# Reading an antibody interface with a DUF2922 protein

The target is a DUF2922 domain-containing protein from Sporomusaceae. Its site combines a nonpolar helical patch, neighboring strands and acidic loops, and the binder is an antibody Fv with a heavy chain (HC) and a light chain (LC).

Target sequence: MADTNTKTLELVFITEANKEVTVVVKDPKDGVTLAEAQAVMATIIAKNIFSSTSGDLVTAKEAQIRQLAITELT

Starting Fv: VH: QVQLVQSGAEVKKPGASVKVSCKASGYTFTDYLINWVRQAPGQGLEWMGKIAPINGRTNYAQKVQGRVTMTADTSTSTAYMDLRSLRSDDTAVYYCARFVTKKNRHAMDVWGQGTTVTVSS VL: DIVMTQTPLSLSVTPGQPASISCKSSQSLLDSNGDNYLYWYLQKPGQPPQLLIYKGSNRFSGVPDRFSGSGSGTDFTLKISRVEAEDVGIYYCMQDFDMPFTFGQGTKVEIK

Modelled complex:
């Protein structure tokens, strides 16, 4: 039994300097697919709507869900 | 099935330009970077630069900065490298290579067959 | 620029014997995640380079297990446990830690 269940979607990109940058999306919809995440990442890269200290984003590396479940002891 | 096919050999005079093509097949062209690497006769490998086909971002080695333009045509899945103001020390085999970023592999995993460019008077 | 130094530059090996190639970088290739941005390529005669090892020690798909990479930071080694005739060519180390990406000078491996 989880009393708290927090999800974030982590979108991991590669910059033009060959460095990883993670964009975090809070409270993603349930059931987000890899295809949906990849489409969002392609749009972010193509539109150049995110900047980083290591240059512009140039490719997508991976997408993952990070989930924290906290169960209260009783 | 993943393949990069380059244009044919070129012979040029000093001061001219050359444009090498690199046609990709068997994968989604806009998902991967293209690197350009050259090799002078009897010499080692020299990175020239790279392009992200999805948004056209380029990074060039300082040695060729100002003389090189890398482009990508997503409608034909073809990358191009245009080198201007050619000198005899630009004589080399020019390679394009696909750069993988997925699954922590970060490598040039597929290479074109190479294009020989000879610059001579 | 990160300078990549290979030793030896030439190696003549009796078939079936081991070979070892050293690559040293002028600065660390180890990132904060523990990944080494060091790669090994083989260029067989008349062919483009082919990937052998990525991220210091990971064999690329289809590469025989007689090839192994080791080392970290600035000092890296490629070993061939038993050299075969098909292993002839020039071996390059390469870094993509910082631009410009740079290669070692190459190590030519021949069969004695």
């Amino acid at each position: 039994m989880a009393d708290t269940n927090t999800k974030t979607l982590e979108l991991v990109f590669i910059t033009e300097a060959n460095k990883e940058v993670t964009v975090v999306v809070k409270d993603p919809k349930d059931g987000v697919t890899l295809a949906e995440a990849q489409a969002v990442m392609a749009t972010i890269i193509a539109k150049n709507i995110f900047s980083s200290t290591s240059g512009d984003l140039v490719t997508a590396k991976e997408a993952q869900i990070r989930q924290l479940a906290i169960t209260e002891l009783t | 099935q993943v393949q990069l096919v380059q244009s044919g050999a070129e012979v040029k005079k000093p001061g001219a330009s050359v444009k090498v093509s690199c046609k990709a097949s068997g994968y989604t062209f806009t998902d991967y970077l293209i690197n350009w690497v050259r090799q002078a006769p009897g010499q080692g490998l020299e990175w020239m630069g790279k392009i992200a086909p999805i948004n056209g971002r380029t990074n060039y080695a300082q040695k060729v900065q100002g003389r090189v333009t890398m482009t990508a045509d997503t409608s034909t899945s073809t990358a191009y490298m245009d080198l201007r103001s050619l000198r005899s020390d630009d004589t080399a085999v020019y390679y394009c290579a696909r750069f993988v970023t997925k699954k922590n592999r970060h490598a040039m995993d597929v290479w074109g067959q190479g294009t020989t460019v000879t610059v001579s008077s | 620029d990160i300078v990549m130094t290979q030793t030896p530059l030439s190696l003549s090996v009796t078939p079936g014997q081991p070979a070892s190639i050293s690559c040293k970088s002028s600065q660390s290739l180890l990132d904060s995640n523990g990944d080494n941005y060091l790669y090994w390529y083989l260029q067989k005669p008349g062919q483009p380079p082919q990937l052998l090892i990525y991220k210091g020690s990971n064999r690329f798909s289809g590469v025989p297990d007689r090839f192994s990479g080791s080392g970290s930071g600035t000092d890296f080694t490629l070993k061939i446990s038993r050299v075969e005739a098909e292993d002839v060519g020039i071996y390059y180390c390469m870094q993509d830690f910082d631009m410009p990406f740079t290669f070692g000078q190459g190590t030519k491996v021949e069969i004695k």

Every structure and every effect on binding described here is computed rather than measured. Residues are numbered sequentially along each chain, and those without an HC or LC label belong to the target. Each mutant is compared with the parent, the best design up to that point.

## CDR-H2, CDR-H3 and their neighbors

What does HC Asn55Ile/Lys102Asp do?

Prediction: The mutant ranks lower. In the parent, HC Asn55 in CDR-H2 hydrogen-bonds to the backbone of Ile45 and Leu57, while HC Lys102 in CDR-H3 grazes Ala60 and Lys61. The mutant has no reliable pose, but an isoleucine side chain cannot make those bonds, which may contribute.

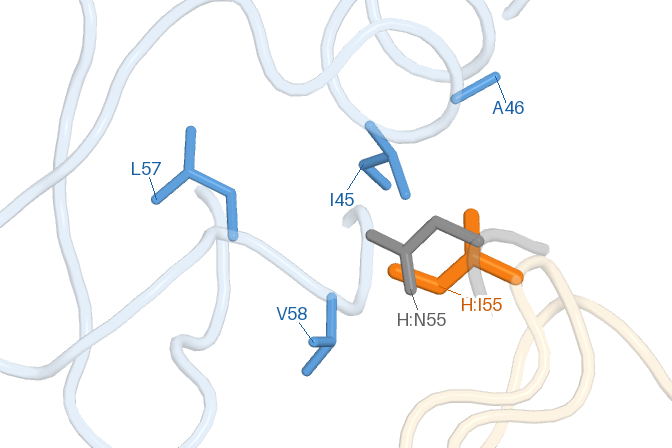
HC Asn55Ile near Ile45 and Leu57, with the old side chain gray, the new one orange and target residues blue. The close-ups each come from a single predicted structure, whose polar contacts are dashed; the text goes by what most predictions agree on, which may be fewer bonds.

How does HC Ala52Trp/Asn55Met, both in CDR-H2, fare?

Prediction: This pair is predicted to weaken binding. HC Ala52 normally rests against Val58, where tryptophan may be too bulky, and methionine lacks the amide of HC Asn55. The new contacts are uncertain.

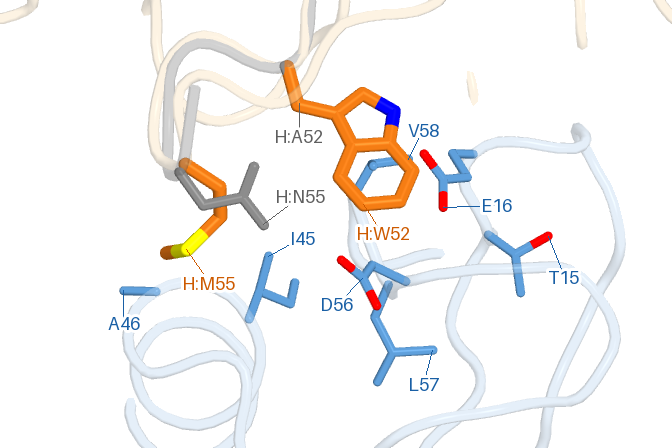
HC Ala52Trp/Asn55Met overlaid on the parent's pose, near Ile45, Leu57 and Val58.

What about HC Lys102Asn alone?

Prediction: Predicted binding is essentially unchanged, and the parent stays. Either side chain only brushes Ala60 and Lys61, suggesting that the positive charge contributes little here.

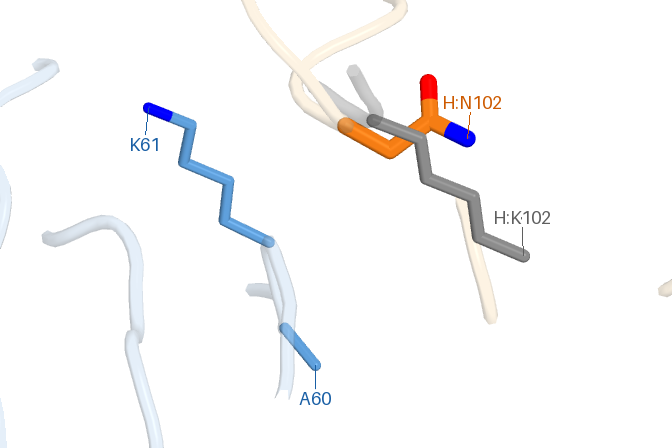
HC Lys102Asn beside Ala60 and Lys61.

What follows from HC Arg57Val/Asn59Arg/Phe99Thr/Asn104Gln?

Prediction: The mutant is predicted to bind more weakly and cannot be placed reliably. In the parent's CDR-H2, HC Arg57 lies against Val58 and forms a salt bridge with Asp56, while HC Asn59 hydrogen-bonds to Glu16. In CDR-H3, HC Phe99 and HC Asn104 only skim Asn18 and Lys61, respectively. Disturbing the partners of the acidic loops is a plausible cost.

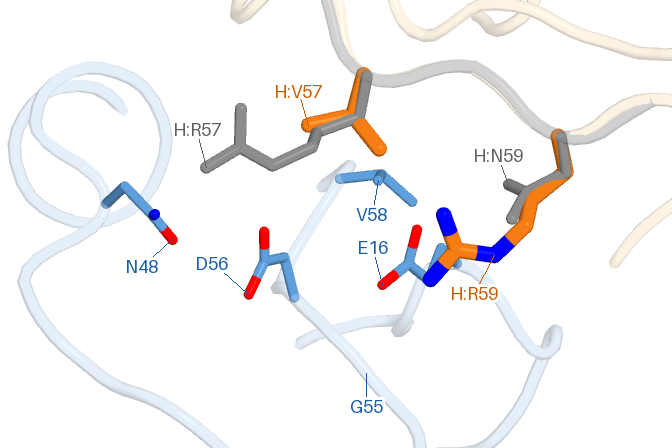
HC Arg57Val/Asn59Arg overlaid on the parent's pose, near Glu16, Asp56 and Val58.

Where does HC Ile54Leu/Phe99Lys/Asn104Phe/His106Phe rank?

Prediction: It ranks lower. The parent sets HC Ile54 of CDR-H2 against helical Ala42, Ile45 and Ala46, and HC His106 of CDR-H3 against Ile14. The mutations reshape both side chains and alter the chemistry near Asn18 and Lys61, but without a dependable structure the cause remains open.

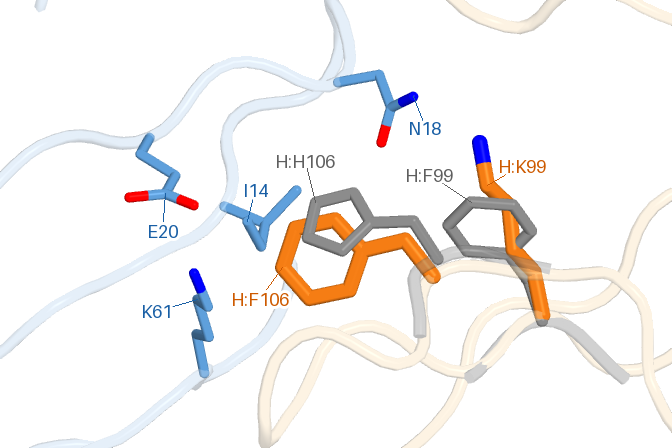
HC Phe99Lys/His106Phe overlaid on the parent's pose, near Ile14, Asn18 and Glu20.

What is the effect of HC Tyr32Asn/Lys50Arg/Ile54Leu/Thr101Gln?

Prediction: The mutant ranks about level with the parent, which is retained. HC Arg50 in CDR-H2 keeps lysine's hydrogen bond to the Glu16 backbone, and HC Leu54 preserves the helix packing. HC position 32 in CDR-H1 has no steady contact either way.

In CDR-H3, HC Gln101 keeps threonine's contacts with Ile14 and Thr59 but trades a hydrogen bond to the Ala60 backbone for one to Asn18. Elsewhere, HC Lys103 gains packing against Glu62, while HC Asn59 loses its bond to Glu16 and LC Asp96 its side-chain bond to Asn18. Gains and losses may cancel.

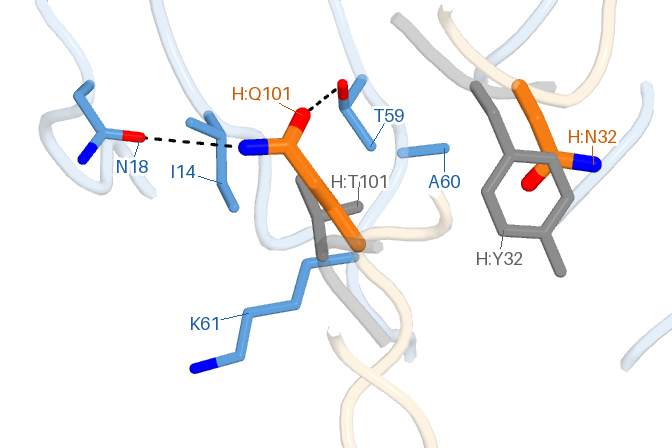
HC Tyr32Asn/Thr101Gln with Ile14, Asn18, Thr59 and Ala60.

How does HC Asn55Ile/Thr101Phe/Asn104Glu with LC Phe97Ile compare?

Prediction: Predicted binding is reduced, and the pose is uncertain. Nonpolar replacements for HC Asn55 and HC Thr101 cannot supply their side-chain hydrogen bonds. That may matter more than changing the light contacts of HC Asn104 with Lys61, or of LC Phe97 in CDR-L3 with Ala17 and Lys19.

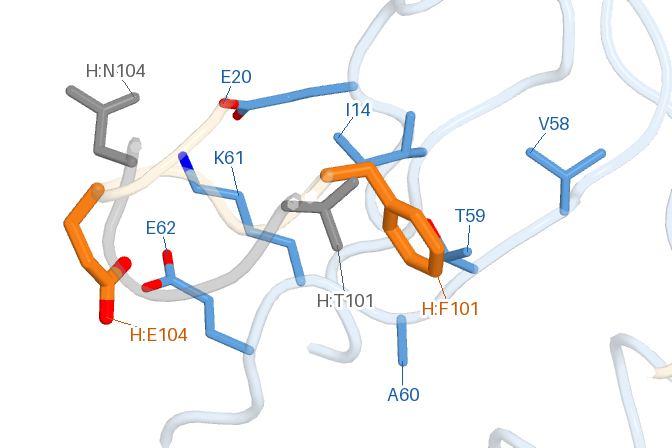
HC Thr101Phe/Asn104Glu overlaid on the parent's pose, near Ile14, Thr59 and Lys61.

## Around Val58 and the Glu16 loop

What happens with HC Leu33Lys and LC Met99Lys?

Prediction: Together they are predicted to diminish binding. HC Leu33 in CDR-H1 covers Val58 and Thr59 in the parent, and LC Met99 in CDR-L3 grazes Glu16 and Ala17. No trustworthy pose emerges, but burying a charge against Val58 would probably be costly.

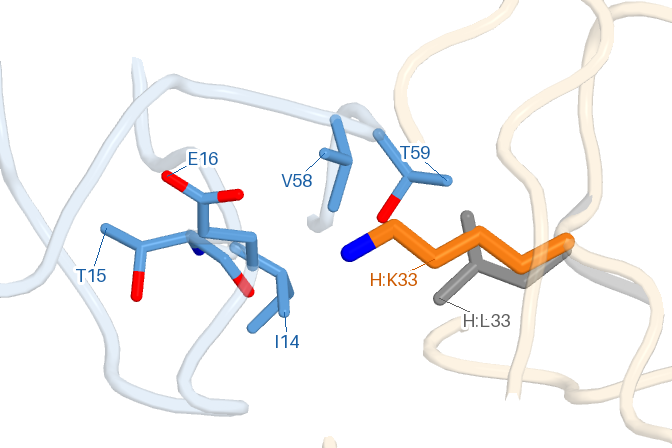
HC Leu33Lys overlaid on the parent's pose, near Val58 and Thr59.

And HC Arg57Lys with LC Met99Leu?

Prediction: This mutant is predicted to bind more tightly and becomes the parent. Where arginine paired with Asp56, HC Lys57 forms salt bridges with both Glu16 and Asp56 while staying against Val58. LC Leu99 turns a glancing contact with Ala17 into packing.

Elsewhere, LC Asp98 pairs with Lys19, LC Phe101 meets Asn18 and HC Asn104 settles against Lys61, although HC Thr101 loses its hydrogen bond to Thr59. Better charge pairing and a closer CDR-L3 fit may both help.

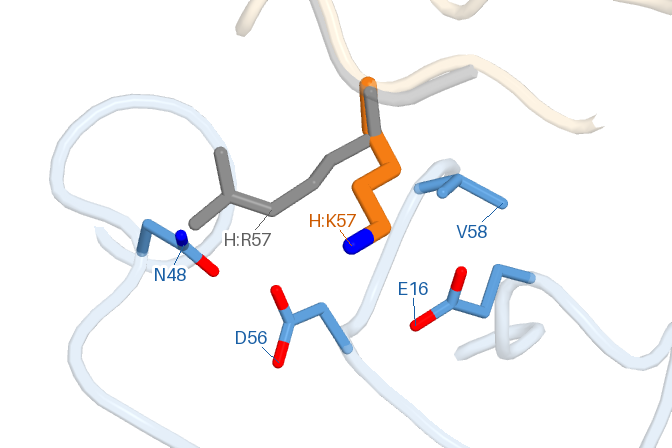
HC Arg57Lys with Glu16, Asp56 and Val58.

What does HC Leu33Arg/Lys57Arg/Val100Leu/His106Phe do?

Prediction: It ranks far lower, with no reliable placement. It puts a charge where HC Leu33 meets Val58, removes the lysine between Glu16 and Asp56, and changes the ring against Ile14. Any of these could contribute, whereas HC Val100 in CDR-H3 has no steady contact to lose.

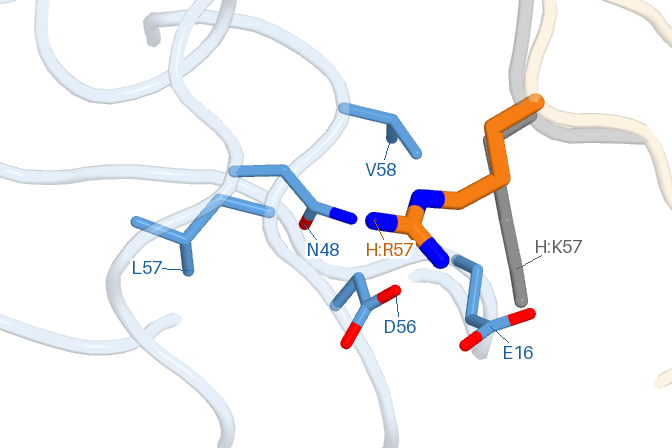
HC Lys57Arg overlaid on the parent's pose, near Glu16, Asp56 and Val58.

How does HC Ala52Leu/Ile54Met/Asn55Gln with LC Asn33Lys fare?

Prediction: Predicted binding is sharply reduced. The parent's compact CDR-H2 side chains fit against Val58, the helix and the Leu57 backbone, and longer ones may spoil that spacing, though the new geometry is unresolved. LC Asn33 in CDR-L1 only brushes Glu20 in the parent.

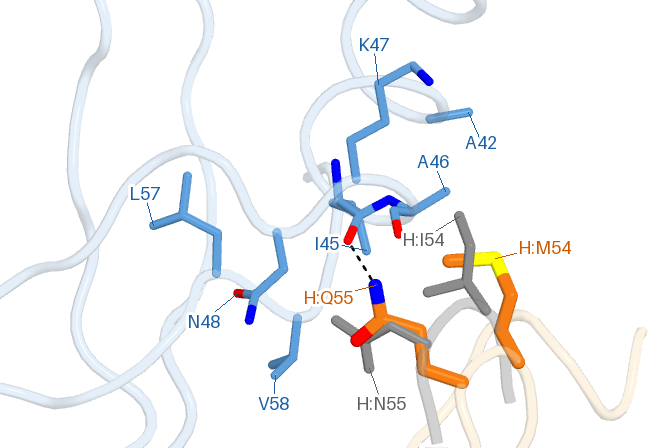
HC Ile54Met/Asn55Gln with Ala42, Ile45, Ala46 and Leu57.

## Across the strands and their edges

What about HC Val100Asn alone?

Prediction: The mutation is predicted to strengthen binding and is carried forward. Neither side chain steadily touches the target, yet HC Leu33 regains packing against Thr59 and HC Lys102 gains a hydrogen bond to the Ala60 backbone. The effect appears indirect, perhaps through the shape of CDR-H3.

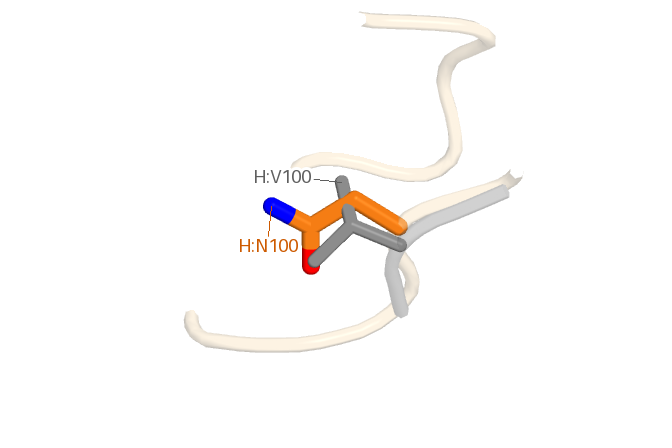
HC Val100Asn, with no target residue close enough to draw.

What follows from HC Asn59Glu with LC Phe101Thr?

Prediction: The pair is predicted to bind much more weakly. An acid replaces the hydrogen-bond partner of Glu16, inviting repulsion, and CDR-L3 loses a ring that lies against Asn18. Either could be responsible, and the mutant's pose is uncertain.

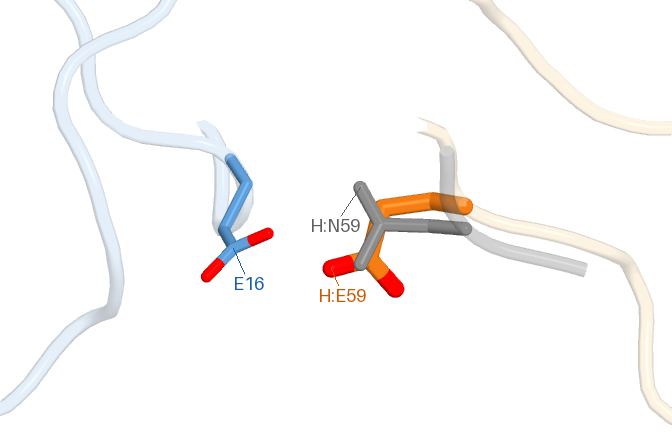
HC Asn59Glu beside Glu16.

Where does HC Leu33Ser rank?

Prediction: It ranks lower. Leucine covers Val58 and Thr59, whereas serine scarcely reaches Thr59. The backbone bond from HC Asp31 to Thr59 also disappears, as does packing of HC Ile54 against Ala46 and HC Thr101 against Thr59. A nonpolar residue here seems to support the surrounding contacts.

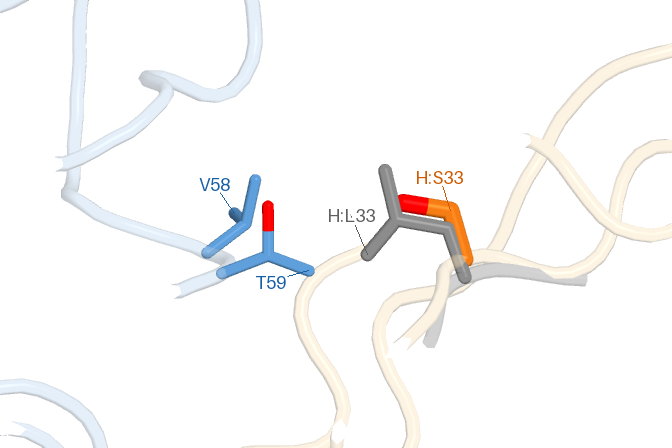
HC Leu33Ser beside Val58 and Thr59.

What is the effect of HC Tyr32Ala/Lys102Arg?

Prediction: Predicted binding is about the same, so the parent stays. HC Arg102 keeps the bond to the Ala60 backbone, and HC position 32 only grazes Thr59 with or without its ring. HC Asn104 loses its packing against Lys61 at little apparent cost.

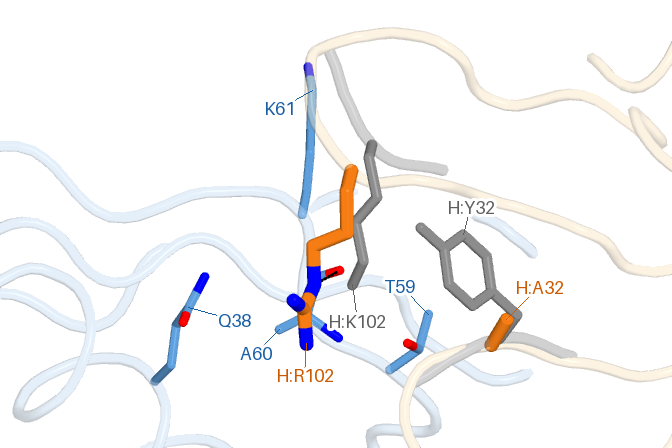
HC Tyr32Ala/Lys102Arg with Thr59, Ala60 and Lys61.

How does HC Asn55Asp/Phe99Met/Asn104Met with LC Asp96Arg compare?

Prediction: The set is predicted to diminish binding greatly, leaving no dependable pose. In the parent, HC Phe99 rests against Asn18, LC Asp96 in CDR-L3 hydrogen-bonds to it, and HC Asn104 bonds to Lys61. All are altered, and aspartate lacks the hydrogen-bond donor that HC Asn55 probably offers the Ile45 and Leu57 backbone.

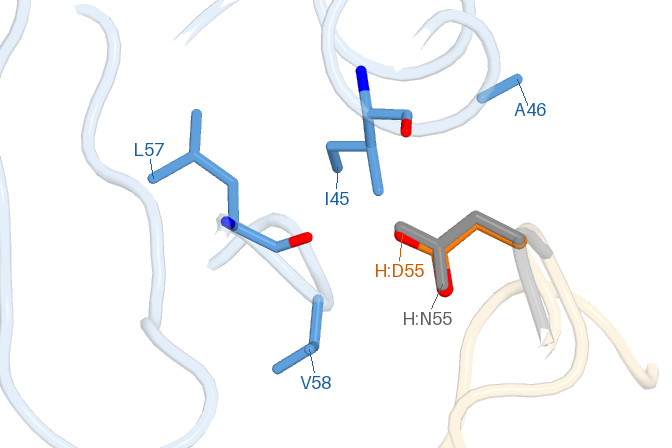
HC Asn55Asp overlaid on the parent's pose, near Ile45 and Leu57.

What happens with HC Leu33Pro/Thr101Val/His106Asp and LC Asp96Asn?

Prediction: The combination is predicted to boost binding and becomes the parent. HC Asp106 exchanges histidine's packing against Ile14 for a salt bridge with Lys61, despite the like charge of nearby Glu20. HC Val101 keeps Ile14 and Thr59 covered and adds Lys61. HC Pro33 retains Thr59 but gives up Val58, and LC Asn96 preserves the hydrogen bonds to Asn18. Closer engagement of Lys61 may explain the gain, though no mutation is tested alone.

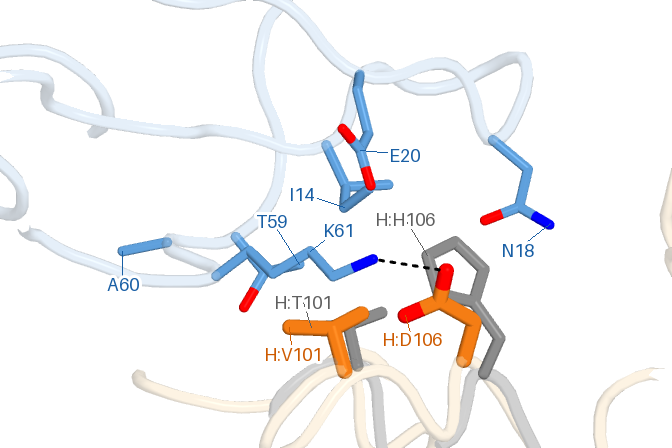
HC Thr101Val/His106Asp with Ile14, Glu20, Thr59 and Lys61.

## The whole interface

The best design carries HC Leu33Pro/Arg57Lys/Val100Asn/Thr101Val/His106Asp and LC Asp96Asn/Met99Leu. It ranks far higher than the start, and its interface is predicted with moderate confidence.

Final Fv: VH: QVQLVQSGAEVKKPGASVKVSCKASGYTFTDYPINWVRQAPGQGLEWMGKIAPINGKTNYAQKVQGRVTMTADTSTSTAYMDLRSLRSDDTAVYYCARFNVKKNRDAMDVWGQGTTVTVSS VL: DIVMTQTPLSLSVTPGQPASISCKSSQSLLDSNGDNYLYWYLQKPGQPPQLLIYKGSNRFSGVPDRFSGSGSGTDFTLKISRVEAEDVGIYYCMQNFDLPFTFGQGTKVEIK

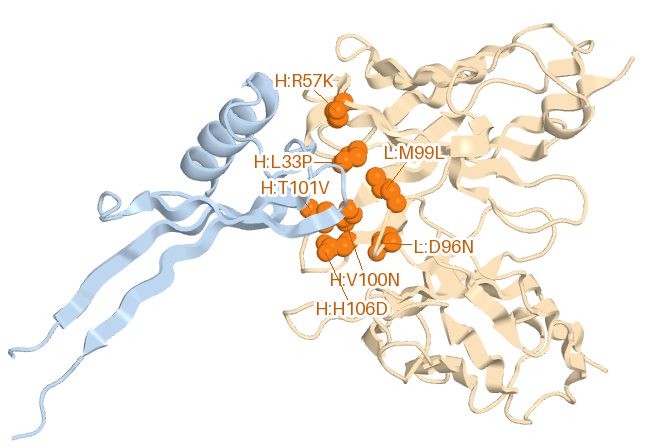
The final complex, with the target pale blue, the binder pale orange and side chains that differ from the start as orange spheres.

Against the helix and Val58, the predictions favor a small HC Ala52, a branched nonpolar residue at HC position 54, and the short amide of HC Asn55 for the target backbone. Around Glu16, they favor the positive charges of HC Lys50 and HC Lys57 beside a neutral HC Asn59.

Along the strands, they favor nonpolar packing from HC positions 33 and 101, an acid at HC position 106 facing Lys61, and asparagine just off the interface at HC position 100. Ala17 to Lys19 are best met by LC Leu99, the rings of HC Phe99 and LC Phe101, a short hydrogen-bonding residue at LC position 96, and acidic LC Asp98.

The predictions disfavor serine at HC position 33. With less certainty, because these mutations come in combinations, they also argue against a positive charge there, bulk at HC position 52, either charge at HC position 59, and replacing HC Asn55.